Biochemist: How does a small helical protein grip a surface where greasy side chains lie among threonines and arginines? It has to cover the former without stranding the polar groups. Our target is a lysozyme inhibitor LprI family protein from Polymorphobacter, and the minibinder has 70 residues.

Target: MLLLALTVFSTLGTRPPVTVPRCQTAATTVAFDQCLGRERDTSLRTLERYRLAARARIARENPENGRLLGDFDAAQTAWVAYEKAECGAVYTLWQSGTIRGAMSLRCELRLTQLRTHQLWSTWLVDENGPAPQLPEPVVEAGS

Starting binder: NSPEDREKLELLMIKYAFLFLNVKYANGGRLSKEQQEEIFQMFYDASKAAGLSEEMILEAIEFLKKKLGR

Structural biologist: The binder's first helix lies across the target's T29, F32, I99, A102, M103 and R106, while its third rests against the target's W94. Every structure and every gain or loss in binding here is a computed prediction, unconfirmed by measurement. Each trial is compared with the working design, the best so far.

Biochemist: What does A49E do, in the binder's second helix?

Structural biologist: A49 has no lasting contact with the target, and the substitution is computed to be neutral. Glutamate finds no partner either, so we keep alanine.

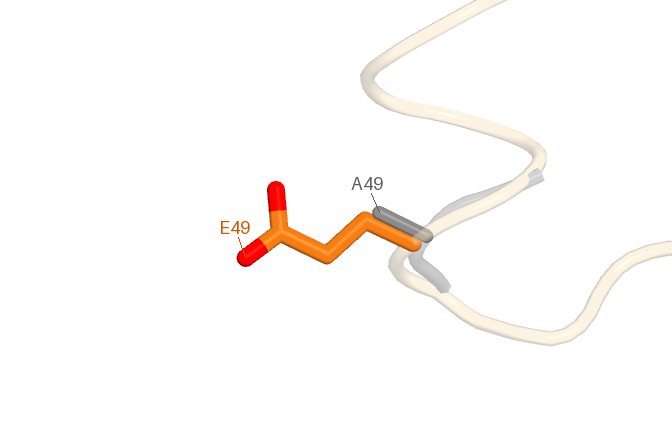
Close-up of A49E, with no target residue near enough to draw; close-ups show old side chains in gray, new ones in orange and target residues in blue. Only one of the repeated predictions is pictured each time, with dashes for its possible hydrogen bonds; the discussion ignores those that don't recur across predictions.

Biochemist: And K15T, in the first helix?

Structural biologist: K15 hydrogen-bonds to the backbone of target Q24 and A26 and lies against Q24 and F32. The substitution is expected to hurt. Threonine only grazes target P21 and Q24, and the binder shifts. It is probably too short to supply both lysine's hydrocarbon stretch and its distant hydrogen-bond donor. K15 stays.

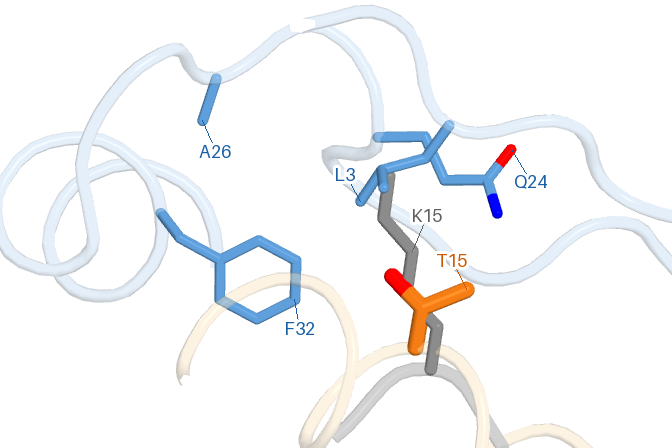
K15T with target L3, Q24, A26 and F32.

Biochemist: What about adding a hydroxyl with F18Y?

Structural biologist: F18 nestles among target F32, L36, A102, M103 and R106. The trial comes out level by the score. Tyrosine retains L36, M103 and R106 and reaches target V20, but gives up F32 and A102. The exchange seems to balance, and F18 remains.

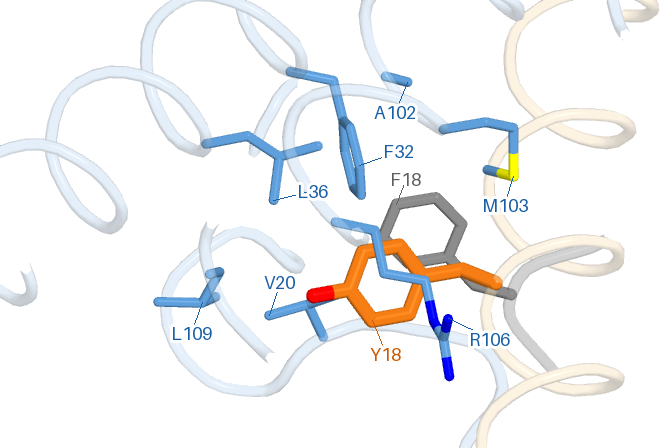
F18Y with target V20, F32, L36, A102, M103, R106 and L109.

Biochemist: Suppose the same ring becomes a flexible chain, F18M?

Structural biologist: Replacing phenylalanine in that mostly hydrophobic patch is again computed to be neutral. Methionine touches target R22, F32 and L36. The position apparently accepts several large, mainly nonpolar side chains, though neither alternative displaces F18.

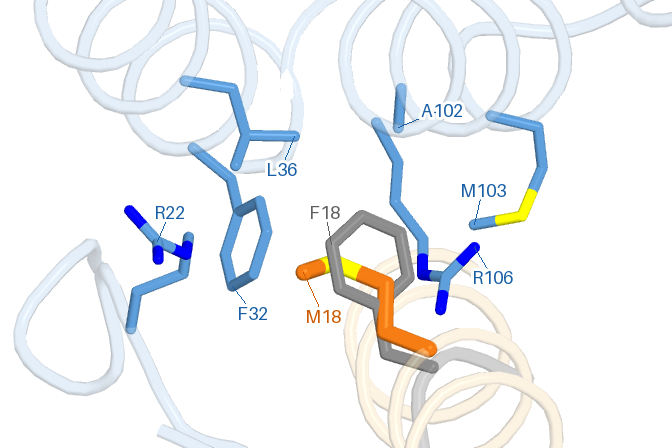
F18M with target R22, F32, L36, A102, M103 and R106.

Biochemist: What happens with E38Y, in the second helix?

Structural biologist: E38 leans on the target's L12. The substitution is expected neither to help nor to hurt. Tyrosine touches target A5 and V8 and hydrogen-bonds to the A5 backbone. That N-terminal stretch may be too mobile to reward new contacts, and we keep E38.

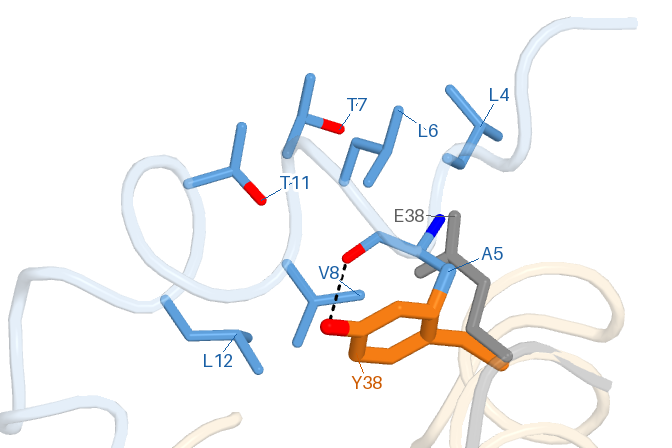
E38Y with the target's L4, A5, T7, V8, T11 and L12.

Biochemist: And removing one carbon with I14V?

Structural biologist: I14 sits among target T29, F32, I99 and A102. The variant is inferior by the score. Valine keeps F32, I99 and A102 but no longer reaches T29, and binder K67 loses its hydrogen bond to target Q95. The smaller side chain likely leaves this hydrophobic space underfilled, so isoleucine stays.

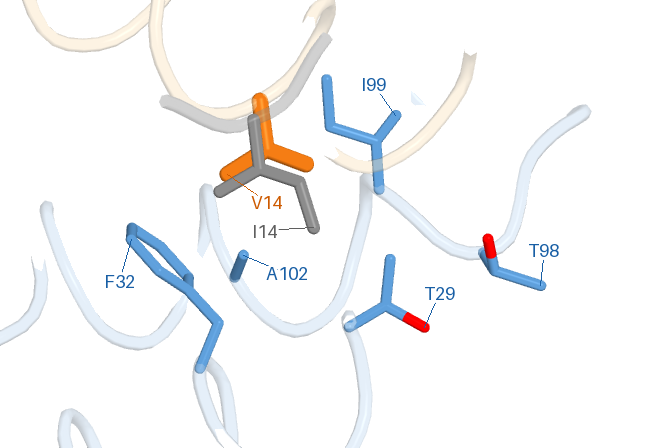
I14V with target T29, F32, T98, I99 and A102.

Biochemist: Farther along that helix, how does Y25T fare?

Structural biologist: Y25 rests on target R110 and G142. Binding is computed to be essentially unchanged. Threonine merely brushes R110, which suggests that the ring contributes little overall. The working design keeps Y25.

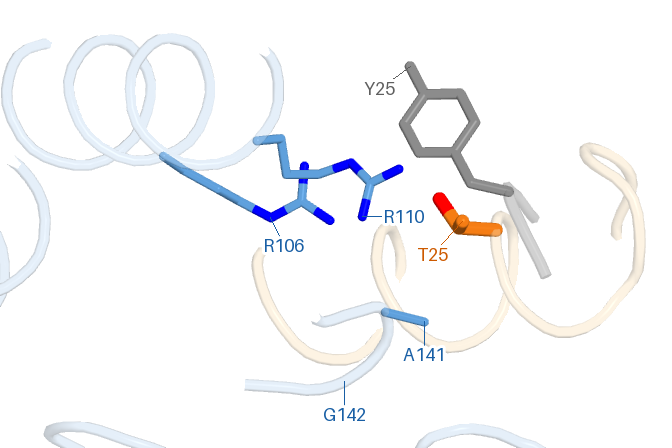
Y25T with target R106, R110, A141 and G142.

Biochemist: What about I39W, in the second helix?

Structural biologist: I39 touches the target's L12, and the score does not separate the two designs. Tryptophan makes no persistent target contact, so the L12 contact looks dispensable. We retain I39.

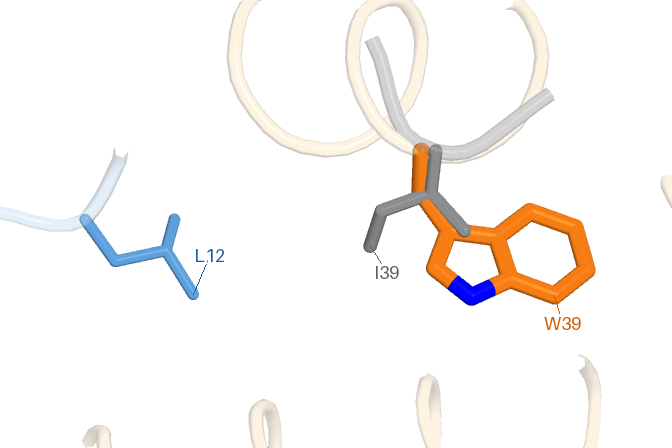
I39W with the target's L12.

Biochemist: And proline, with Y25P?

Structural biologist: This also removes the ring lying on target R110 and G142. It is computed to be favorable and enters the working design. Proline itself only skims target G13, T14 and R15. Elsewhere, binder V23 meets target F9 and T14, and the backbone of binder K15 hydrogen-bonds to target Q24. Proline disrupts helical hydrogen bonding and may reshape this end of the helix, but its own contacts don't explain the gain.

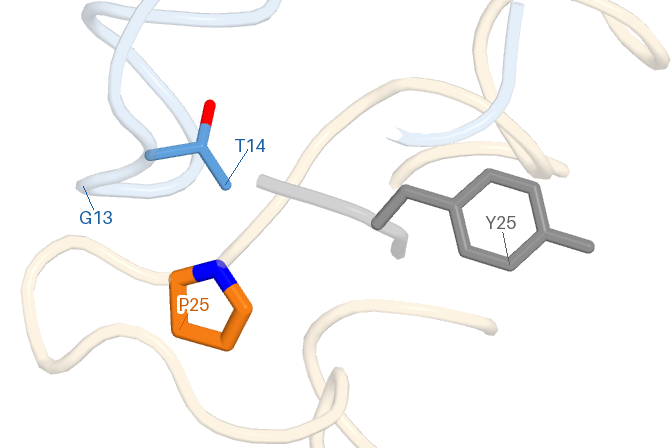
Y25P with target G13 and T14, the old binder laid onto the new pose.

Biochemist: What if that position carries a charge, P25E?

Structural biologist: P25 has just those glancing contacts with target G13, T14 and R15. The predicted effect is neutral. Glutamate forms salt bridges with target R106 and R110, but the binder moves, and its K15 loses hold of target Q24 while its V23 leaves target T14. Gains and losses may cancel, and proline stays.

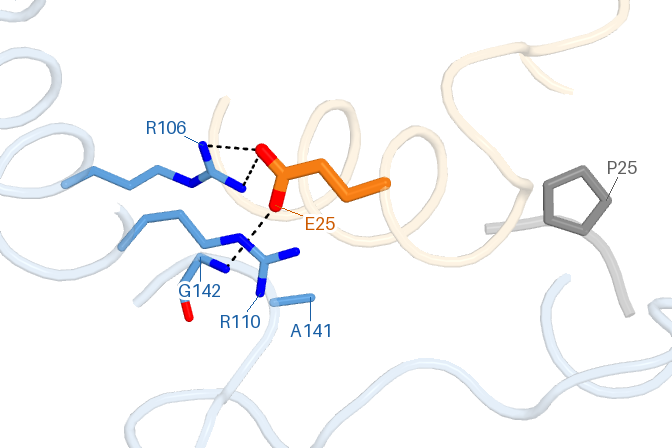
P25E with target R106, R110, A141 and G142, the old binder laid onto the new pose.

Biochemist: Near the start of the first helix, what does E7D do?

Structural biologist: E7 lies against target T29 and hydrogen-bonds to both its side chain and its backbone. Shortening it is computed to make little difference. Aspartate preserves both bonds and also touches target T28, so either acid seems able to serve. It is not adopted in this trial.

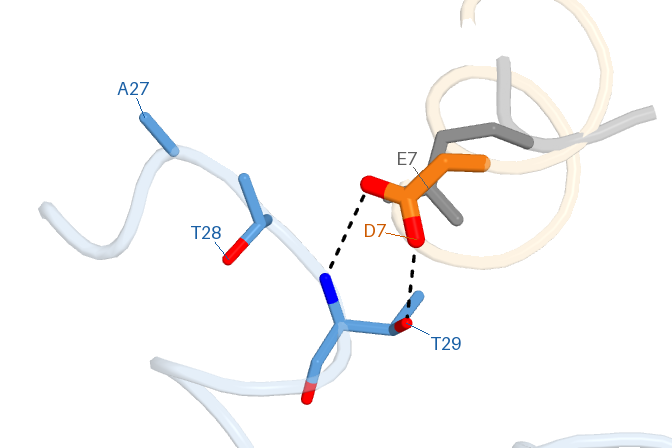
E7D with target A27, T28 and T29.

Biochemist: And E7D together with N22D?

Structural biologist: E7 has those bonds to target T29, while N22 now makes only faint contact with target R106, A141 and G142. The pair is superior by the score, and both are carried forward. The binder shifts, D7 holds T28 and T29, and D22 forms a salt bridge with R106. Since E7D alone is neutral, the likely source is the new charge facing that arginine, though the two substitutions may cooperate.

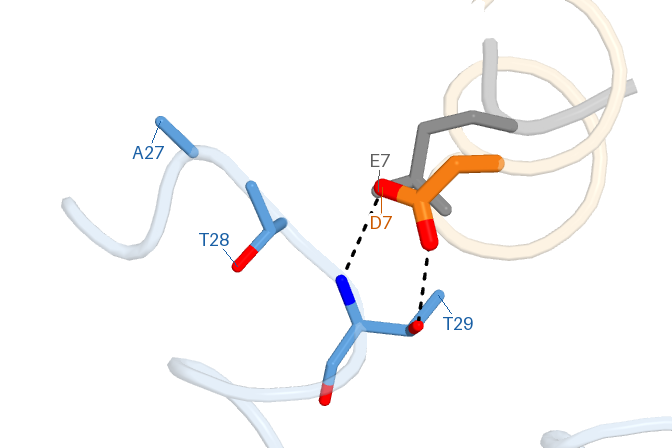
E7D, one of this trial's two substitutions, with target A27, T28 and T29.

Biochemist: What does P25E do in this background?

Structural biologist: Here P25 has no stable contact with the target. The substitution is expected to help, and it joins the working design. E25 forms salt bridges with target R106 and R110, and binder A17 settles against target M103. The earlier P25E trial shows these contacts too, but also losses elsewhere. With D7 and D22 present, the binder may already sit where glutamate can reach the arginines without that cost.

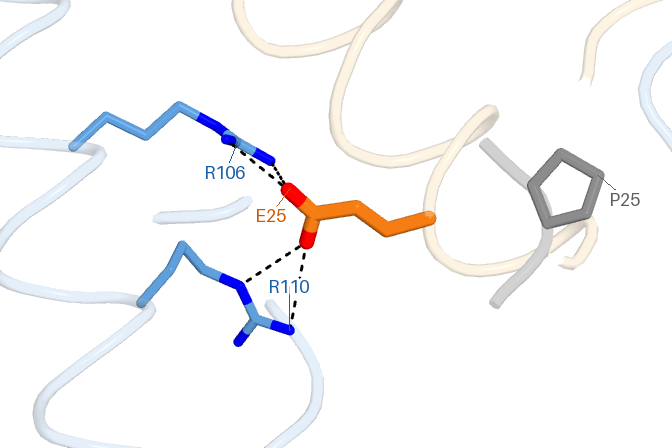
P25E with target R106 and R110, the old binder laid onto the new pose.

Biochemist: Over in the third helix, what about L64K?

Structural biologist: L64 lies against target W94, as do binder F63, K67 and L68. Lysine is computed to be unfavorable. It hardly reaches W94, and a charged, flexible chain is probably a poorer cover for the indole ring than leucine. We keep L64.

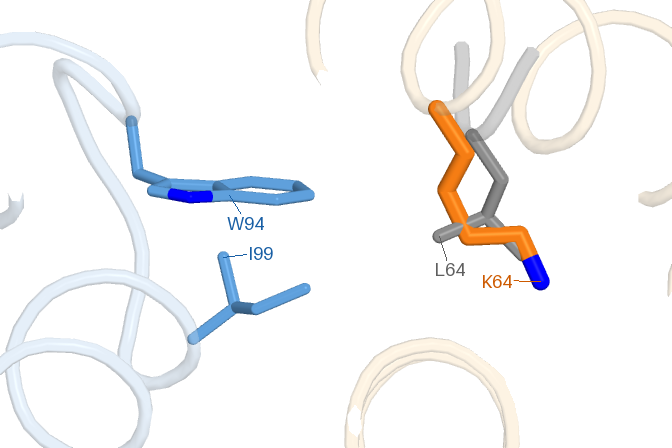
L64K with target W94 and I99.

Biochemist: How about I14L combined with E38M?

Structural biologist: I14 now contacts target F32, I99 and A102, and E38 has no regular partner on the target. Together they are inferior by the score, and neither is kept. Leucine touches the same residues, methionine finds no steady contact, and the binder shifts. The I14V result makes side-chain shape at 14 a suspect, but the contacts don't explain the loss, and neither substitution appears alone.

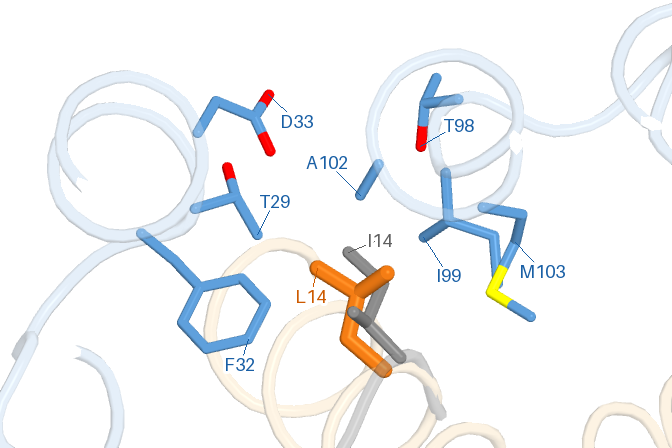
I14L, one of this trial's two substitutions, with target T29, F32, D33, T98, I99, A102 and M103.

Biochemist: And L11F, in the first helix?

Structural biologist: L11 fits against target A27, T28, T29 and F32. The substitution is expected to hurt badly. Phenylalanine keeps those neighbors and adds target A26, but the binder is displaced, and its D7 loses contact with T28 and both hydrogen bonds to T29. The ring is probably too bulky, prying away the acid one helical turn earlier. L11 stays.

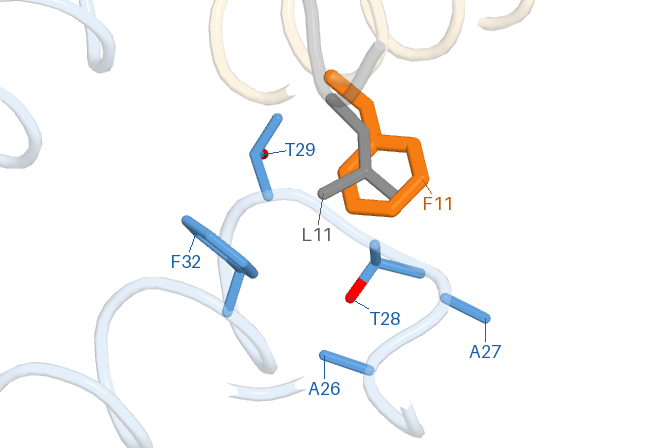
L11F with target A26, A27, T28, T29 and F32.

Biochemist: Which design comes out best overall?

Structural biologist: The one carrying E7D, N22D and, by way of proline, Y25E. It is far superior to the start by the score, and its interface is predicted with confidence.

Final binder: NSPEDRDKLELLMIKYAFLFLDVKEANGGRLSKEQQEEIFQMFYDASKAAGLSEEMILEAIEFLKKKLGR

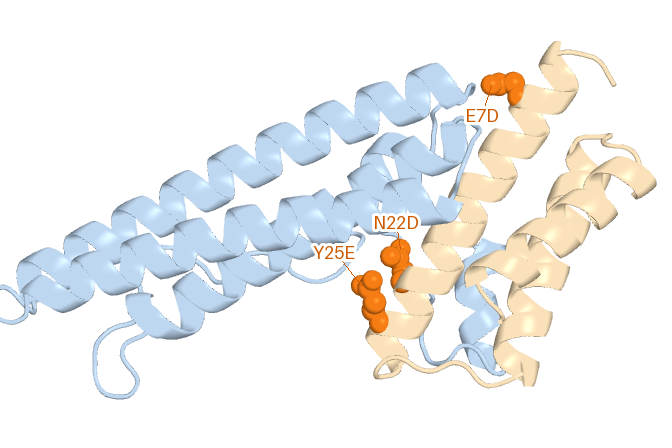
The whole final complex, with the target in pale blue, the binder in pale orange and side chains that differ from the start as orange spheres.

Biochemist: So what does this target want from a binder?

Structural biologist: The predictions favor a helix with a closely fitted hydrophobic middle and acids at both ends. Binder L11 and I14 flank target F32, with I14 also covering target I99 and A102. Binder position 18 accepts phenylalanine, tyrosine or methionine beside target L36. Lysine is preferred to threonine at binder 15, although only its contact with F32 survives in the final model.

At one end, either acid at binder 7 hydrogen-bonds to target T29. At the other, binder D22 pairs with target R106, and E25 with R106 and R110, though E25 improves on proline only alongside D7 and D22. The third helix covers target W94 with F63, L64, K67 and L68, while substitutions at binder 38, 39 and 49 bring no predicted gain.

The predictions argue against an aromatic ring at binder 11, a smaller side chain at 14, a short one at 15 and a positive charge at 64.